Mutating a nanobody against the CRISPR protein Cmr5

The target was the type III-B/RAMP module-associated protein Cmr5 from an Acidobacteriota bacterium: MRNLAQKRARFALECVQEANRDLNETELEKFSSFAAGSPSVILQNGFGQALVFWLSKGKSRHLKVYDALGKWLKEQGFLKAFNADRRVELIEELCEMDQRKYLAAQKESLAFLEWYKRFANSNLGG

The starting nanobody was: QVQLVESGGGLVQAGGSLRLSCAASESISSMHLMGWFRQAPGPEREFVATIVIKNDGPYYRNSVKGRFTISRDNAKNTVYLQMNNMKPEDTAVYYCAALKSPRISPEGEWDYWGQGTQVTVSS

Predicted structure:
């Protein structure tokens, strides 16, 4: 595997391509807009708070971003598991992290979302 | 099945404090999350605070961090929201909610909701 930045970008692209396959055109417009603002929600509200908020809204756009982060954090070893049928377990694992691990997961999620939002707002995800 | 009953709402002056209680009809240790939402005049209910039942980890809406504290008492099957330094913007109906299932229902609805308690903060 190449360096982390390349792996992060490739994974983000794959997640956006999945969203493009799964969502209809109306949903994709809302998804692209939501993805563009997703890092700001974390920065303004905090990492766990953003995830709880997205889980509470539960629209397809929220869950696509939530699931992409869950999958990536599992891939990077921050989570023991991630399963879209048991989304709440992400919140539970995050709460059990020590401060160092929690902040690292937040930083990694923000870095991932910078690629994710760019692909979600370009033709490269299609 | 699970009934949630809020109490402790009322009128308070800006800068004051209020403590909300949410009594559950069954053991709160069986839940994944419990939390508080609020609705002012307008279309959307907004997240306020949640507690992760497994380990008491709290999450807060940014605008209430440092002013509000969520906690629980397992012996009383009750979750609390201590609201300090209250502002007129905190005026809303506050709803207790519980998530017992690890999966999310369509539209992100939590499993159980209380009837709500009015909180009014005067200038």
């Amino acid at each position: 595997m190449r360096n982390l930045a390349q792996k992060r970008a490739r994974f983000a692209l794959e997640c956006v391509q999945e969203a493009n396959r799964d969502l209809n055109e109306t949903e994709l417009e809302k998804f692209s807009s939501f993805a563009a603002g997703s890092p700001s929600v974390i920065l303004q509200n905090g990492f766990g708070q953003a995830l709880v908020f997205w889980l509470s809204k539960g629209k397809s756009r929220h869950l696509k971003v939530y699931d992409a982060l869950g999958k990536w954090l599992k891939e990077q070893g921050f989570l023991k598991a991630f399963n879209a049928d048991r989304r709440v377990e992400l919140i539970e694992e995050l709460c059990e992290m020590d401060q160092r691990k929690y902040l690292a997961a937040q930083k990694e999620s923000l870095a991932f979302l910078e690629w994710y939002k760019r692909f979600a707002n370009s033709n490269l995800g299609g | 099945q699970v009934q949630l009953v809020e109490s402790g709402g009322g009128l308070v002056q800006a800068g004051g404090s209020l403590r909300l209680s949410c009594a559950a009809s069954e053991s709160i240790s069986s839940m994944h999350l419990m939390g508080w939402f609020r609705q002012a005049p307008g279309p959307e209910r907004e997240f306020v605070a949640t507690i992760v039942i497994k380990n008491d980890g709290p999450y807060y809406r940014n605008s209430v961090k440092g002013r509000f504290t969520i906690s629980r008492d397992n012996a009383k099957n009750t979750v609390y929201l201590q609201m300090n330094n209250m502002k007129p913007e905190d005026t809303a109906v506050y709803y207790c909610a519980a998530l017992k299932s690890p999966r999310i229902s369509p539209e992100g609805e939590w499993d159980y909701w209380g009837q709500g308690t009015q909180v009014t903060v005067s200038s």

The site covered two helical stretches of the target, around Gln44 to Lys57 and Arg87 to Glu96, plus neighboring loops. It offered hydrophobic side chains such as Val52, Val88 and Cys95 alongside charged ones such as Arg86, Glu92 and Glu96. The nanobody met it with all three CDRs and part of its framework. Numbering is sequential along each chain, with no antibody scheme applied.

All structures and binding effects here were computed, and would need confirming by experiment. Each mutant was made from, and compared with, the best design so far, which I call the reference.

Predicted binding strength for the H32N mutant was far lower than for the reference. In CDR1, His32 had rested against target Val88 and hydrogen bonded to target Glu92. The mutant could not be placed reliably, so its contacts are unknown, but asparagine may have been too small to serve both partners.

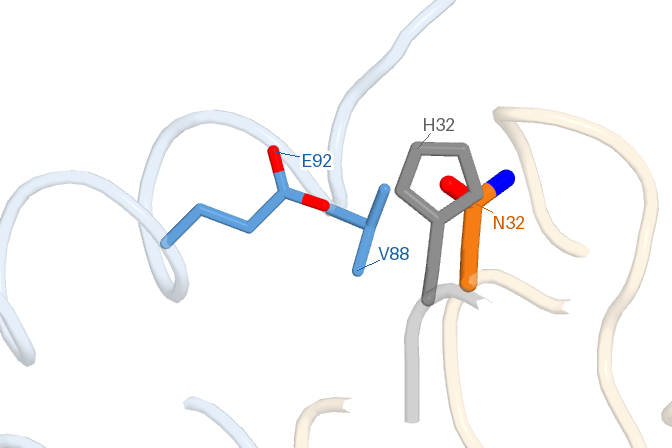
H32N near target Val88 and Glu92, with the old side chain gray, the new one orange and target residues blue. The close-ups each come from a single predicted structure, whose polar contacts are dashed; some don't hold up in repeat predictions, and the text doesn't count them.

P102Y appeared to leave predicted affinity lower. Pro102 in CDR3 lay against target Arg86 and formed backbone-to-backbone hydrogen bonds with Arg87 and Val88. Tyrosine kept all that and added packing against Val88 and Glu89. The contacts therefore did not explain the drop, though proline's ring may have helped hold the loop in shape.

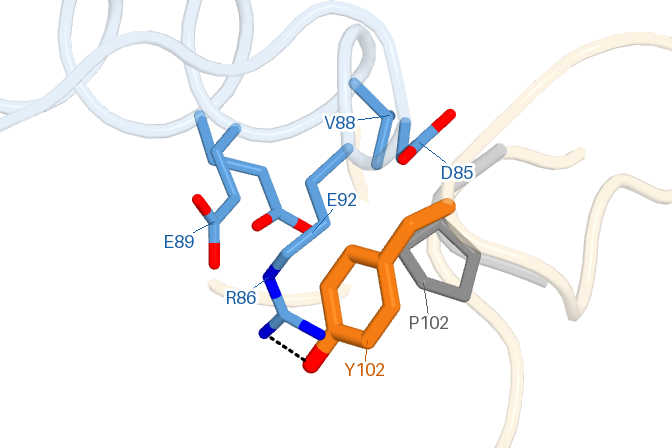
P102Y beside target Asp85, Arg86, Val88, Glu89 and Glu92.

The next mutation was S105D, with no net effect on modelled binding. Ser105 in CDR3 had no stable partner, and aspartate only grazed target Gly58, Leu63 and Arg87. Binder Arg103 gained a salt bridge to target Asp85, without any evident benefit.

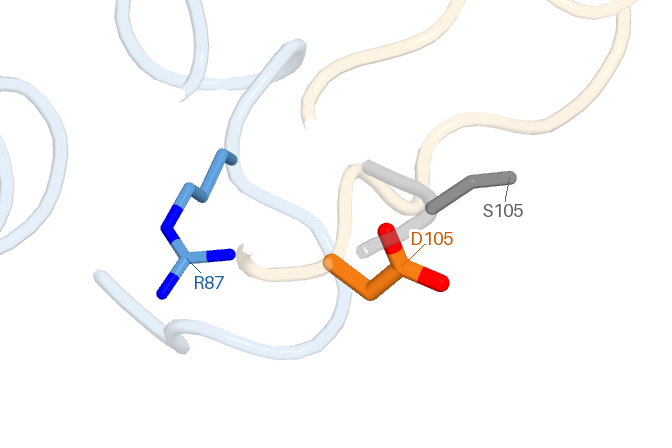
S105D near target Arg87, with the old binder laid onto the new pose.

For G108F, computed binding came out far weaker than for the reference. Gly108 in CDR3 had skimmed the target from Leu55 to Gly58, and the mutant gave no dependable pose. A phenyl ring may not have fitted there, or the loop may have needed the backbone freedom of glycine.

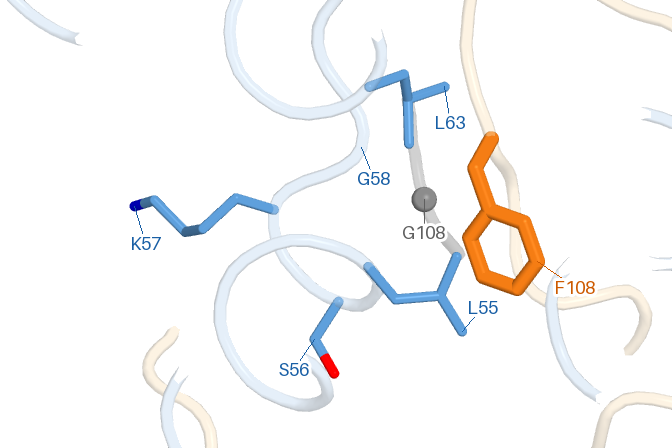
G108F beside target Leu55, Ser56, Lys57, Gly58 and Leu63.

L33I seemed to reduce the expected affinity. Leu33 in CDR1 sat against target Val88, while isoleucine reached Ile91 too, and binder Trp110 gained packing on target Ser56. However, binder Leu99 lost Val88, and binder Lys65 lost target Asn45 and Gln49. Branching closer to the backbone may have shifted how the nanobody sat.

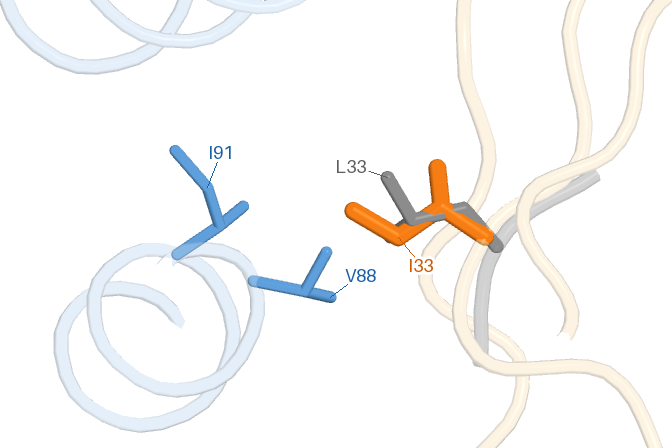
L33I next to target Val88 and Ile91.

Y59R, L99E and P102N were made together, and predicted binding was severely impaired. In CDR2, Tyr59 had covered target Gly48, Gln49, Val52, Ile91 and Cys95, while CDR3's Leu99 and Pro102 met Val88 and the residues just before it. No trustworthy pose emerged. Putting charges against largely nonpolar surface was a plausible cause, but the three mutations could not be separated.

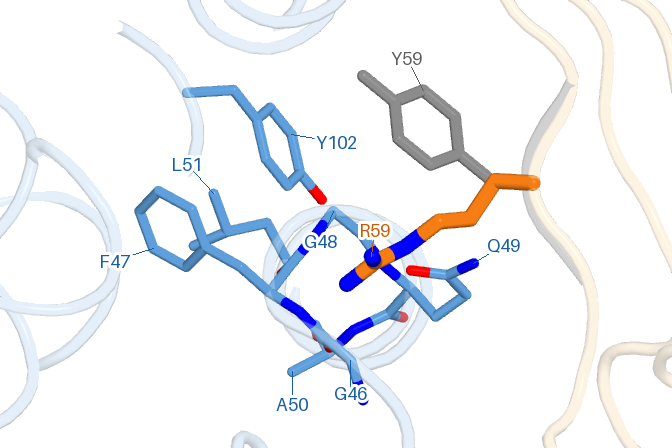
Y59R near target Gly46 to Leu51 and target Tyr102, with the mutant laid onto the earlier design's pose.

The K54R mutant was predicted to bind more strongly than the reference. Lys54 in CDR2 had a salt bridge to target Glu96. Arginine kept it and also lay against Glu92, forming a salt bridge there too, while binder Arg103 paired with target Asp85. The broad guanidinium group probably suited glutamates one helical turn apart. This mutant became the reference.

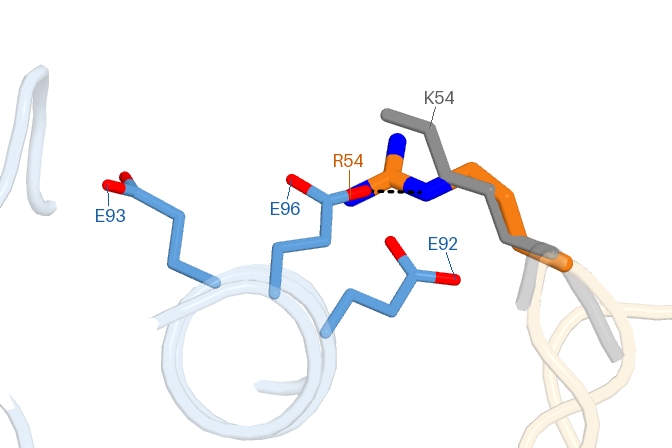
K54R facing target Glu92, Glu93 and Glu96.

Combining S30R, R54K and L99I left modelled affinity lower. Position 30 in CDR1 had no lasting contact as either residue, and Ile99 met target Val88 as leucine had. Lys54 gave up arginine's salt bridges and only brushed target Glu96, and binder Pro102 lost its backbone hydrogen bond to Val88. Undoing K54R probably contributed, though it was not isolated here.

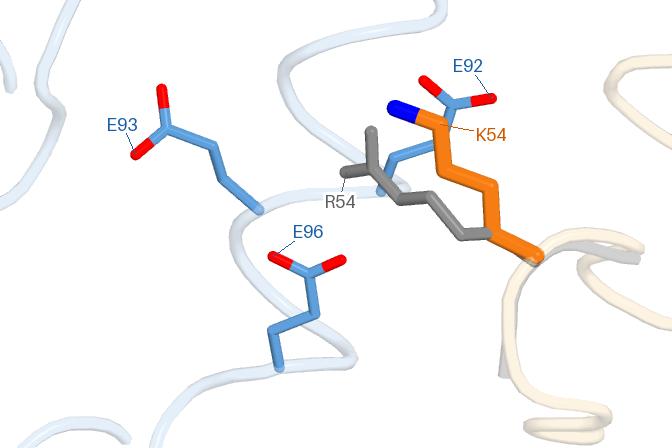
R54K beside target Glu92, Glu93 and Glu96.

With P102R, the computed result was impaired binding. Arginine preserved proline's backbone hydrogen bonds and added a salt bridge to target Glu89, but it also brought positive charge close to target Arg86. Repulsion may have played a part, although the drop with uncharged tyrosine suggested that losing proline was itself costly.

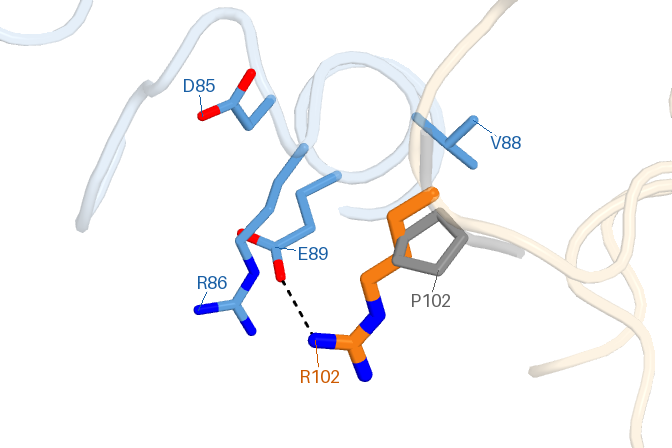
P102R among target Asp85, Arg86, Val88 and Glu89.

Expected binding strength for P102S was below that of the reference. Serine kept the backbone pairing and traded packing on target Arg86 for a hydrogen bond to the backbone of Asp85. Aromatic, charged and small polar replacements had all fallen short despite new contacts, consistent with proline pre-shaping this stretch of CDR3.

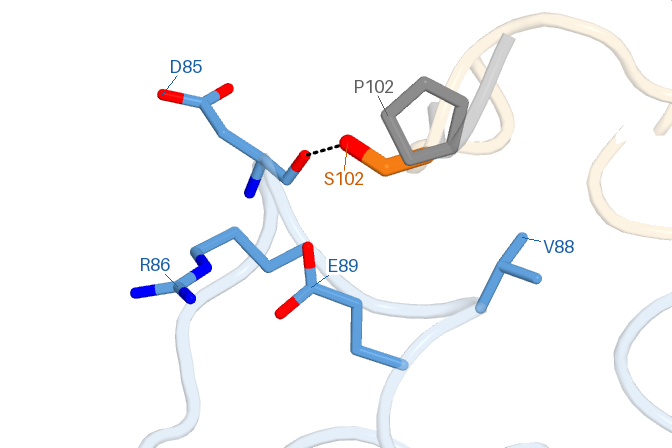
P102S among target Asp85, Arg86, Val88 and Glu89.

H32R appeared to raise predicted affinity. Like histidine, arginine lay against target Val88 and Glu92, but it turned the hydrogen bond with Glu92 into a salt bridge, despite sitting near target Arg86. Binder Asn55 also gained contact with target Cys95, and binder Trp110 a hydrogen bond to target Ser56. Unlike asparagine, arginine offered both reach and charge, which likely explained the difference. H32R joined K54R in the reference.

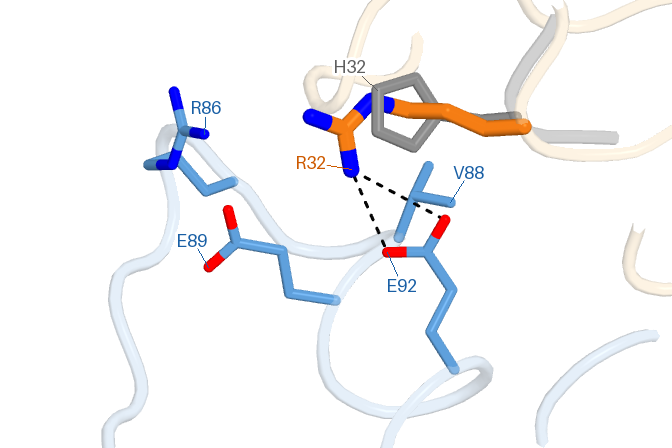
H32R with target Arg86, Val88, Glu89 and Glu92.

G57M, Y59L and I104P came as a set, and modelled binding was enhanced. In CDR2, Met57 settled against target Cys95, which glycine had hardly reached. Leu59 kept tyrosine's contacts with target Gly48, Gln49 and Cys95 but gave up Val52 and Ile91. In CDR3, Pro104 met target Leu55 as isoleucine had.

Elsewhere, binder Asn55 gained a hydrogen bond to the target's Glu92 backbone and contact with Glu96, and binder Asn62 packed against target Asn45, while binder Val52 lost Cys95. Better cover of Cys95 or a stiffer CDR3 could have helped, but no single mutation could be credited. All three were carried forward.

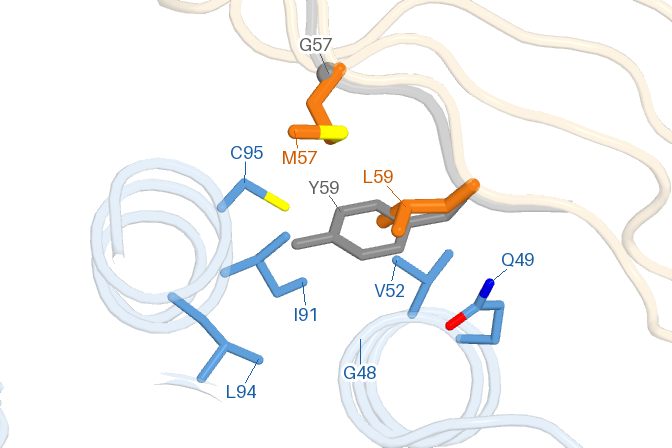
Y59L and G57M near target Gly48, Gln49, Val52, Ile91, Leu94 and Cys95.

For R54K alone, predicted binding was about level with this new reference. Lysine kept the packing on target Glu92 and the salt bridge to Glu96, but lost the one to Glu92. Binder Asn55 lost its backbone hydrogen bond, and binder Val52 regained target Cys95. Arginine's advantage thus seemed to depend on context, perhaps because Arg32 now also paired with Glu92. The reference kept Arg54.

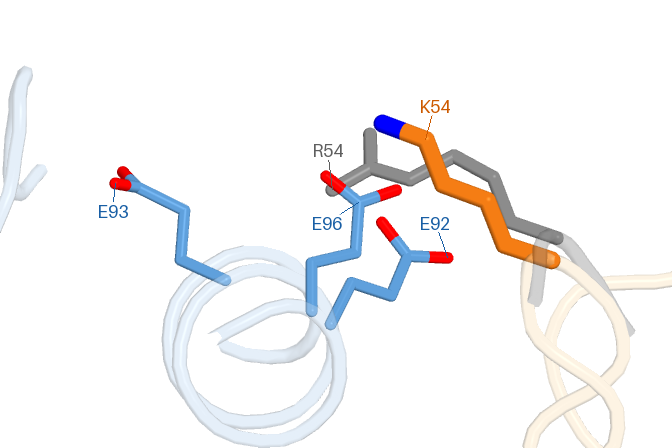
R54K facing target Glu92, Glu93 and Glu96.

R54K together with N55L and R103N lowered the expected affinity. Lys54 now made only glancing contact with target Glu96. Binder Leu55 lay along target Glu92, Cys95 and Glu96 without asparagine's hydrogen bond, and Asn103 still bonded to the target's Ala84 backbone but lost the salt bridge to Asp85. New contacts from binder Arg61 and Trp110 did not compensate. Since R54K alone had been neutral, the other mutations, or the combination, probably carried the cost.

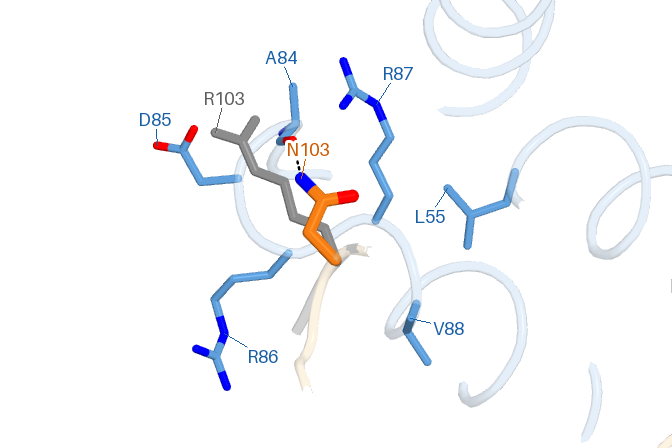
R103N near target Leu55 and Ala84 to Val88.

The binder was next changed by G108R, and computed binding suffered badly. Glycine had lain close to target Leu55 through Gly58, whereas arginine found no steady partner. Binder Glu107 lost its salt bridge to target Lys59, and binder Thr50 lost target Val52. Binder Asn55 moved its hydrogen bond from target Glu92 to Cys95, and Arg32 gained target Glu89. As with phenylalanine, a large side chain seemed to disturb how the loop fitted.

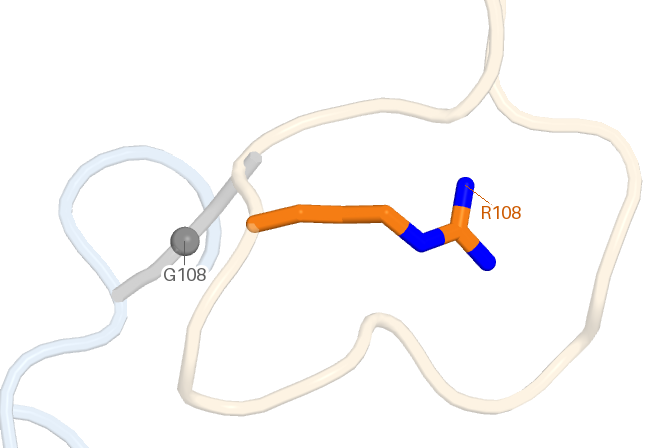
G108R with the old binder laid onto the new pose and no target residue close enough to be drawn.

The mutant carrying R32Y, L33A and R54K was predicted to bind far more weakly than the reference. Arg32 and Arg54 had both paired with target Glu92, and Leu33 had lightly touched target Val88. The new contacts were too uncertain to read. Removing both arginines may have left Glu92 without a partner, though the shortened side chain at 33 could also have mattered.

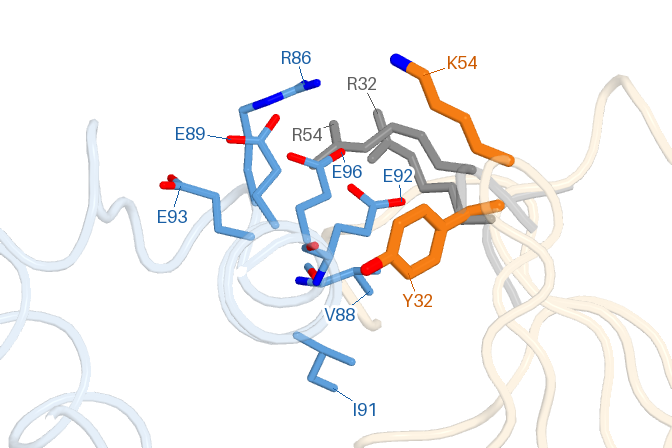
R32Y and R54K near target Arg86, Val88, Glu89, Ile91, Glu92, Glu93 and Glu96, with the mutant laid onto the earlier design's pose.

L99V seemed to leave modelled affinity much lower. Leucine had packed against target Val88, which the shorter valine scarcely reached. Binder Thr50 lost target Val52, and binder Asn55 and Trp110 lost hydrogen bonds, although Trp110 gained packing on target Ser56 and Arg32 a salt bridge to Glu89. Leucine's reach probably helped seat the wider interface.

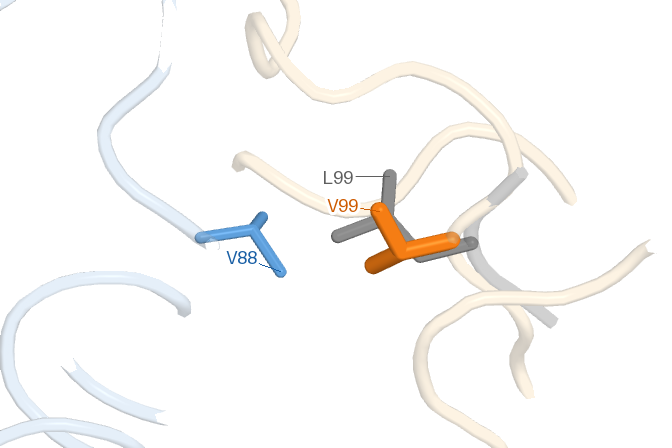
L99V next to target Val88.

V52T, L59F and L99I were introduced together, and a large impairment of binding was predicted. Binder Val52 had rested on target Glu92, whereas threonine only grazed Ile91 and Cys95. Phe59 recovered tyrosine's old contacts with target Val52 and Ile91, but Ile99 hardly met Val88. Binder Arg32 also lost Val88, and Arg54 lost its packing on Glu92 and its salt bridge to Glu96, to which binder Asn55 now hydrogen bonded. These losses apparently outweighed the gains, though no one mutation could be blamed.

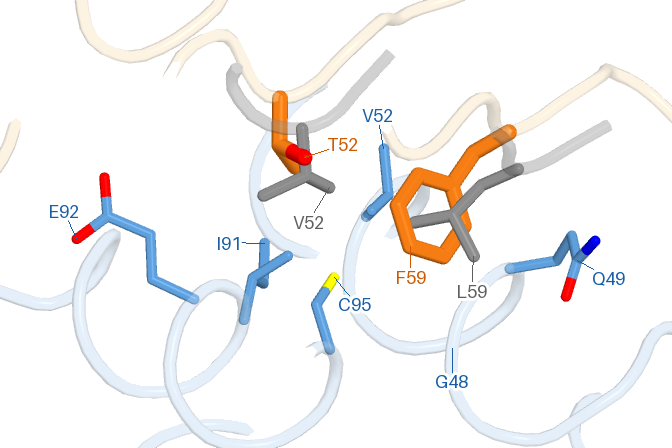
L59F and V52T near target Gly48, Gln49, Val52, Ile91, Glu92 and Cys95.

The best design overall carried H32R, K54R, G57M, Y59L and I104P. It had a confidently modelled interface and was predicted to bind far better than the starting nanobody.

Its sequence was: QVQLVESGGGLVQAGGSLRLSCAASESISSMRLMGWFRQAPGPEREFVATIVIRNDMPLYRNSVKGRFTISRDNAKNTVYLQMNNMKPEDTAVYYCAALKSPRPSPEGEWDYWGQGTQVTVSS

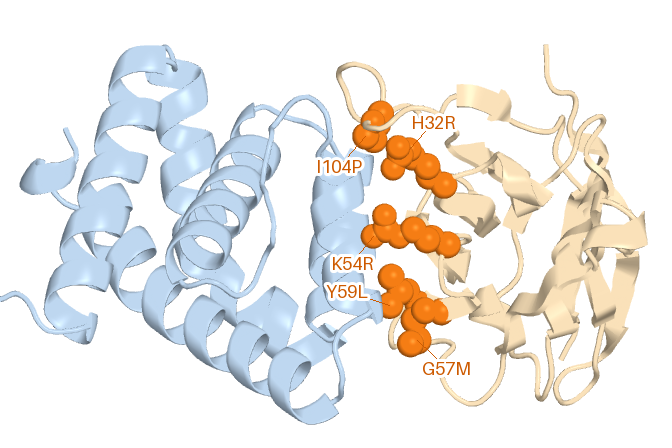
The whole final complex, with the target pale blue, the binder pale orange and side chains that differ from the start as orange spheres.

For this target, the predictions favored long, positively charged side chains facing Glu92 and Glu96: arginine at binder position 32, and arginine at 54, where lysine did about as well in the final background. Target Val88 was best served by leucine at binder positions 33 and 99. Nonpolar Met57 and Leu59 against target Cys95 were favored as a set with Pro104. CDR3 did best with Pro102 pairing with the backbone of target Arg87 and Val88, and with glycine at 108.

Binder Val52, Asn55 and Arg103 were changed only in combinations that lost ground, so the case for keeping them was less direct. Framework contacts, including Phe37 on target Ser56, Phe47 on target Val52 and Glu44 with target Lys57, persisted but were never tested. The predictions argued against bulk at 108, shorter or beta-branched side chains facing Val88, and giving up Pro102 for extra contacts.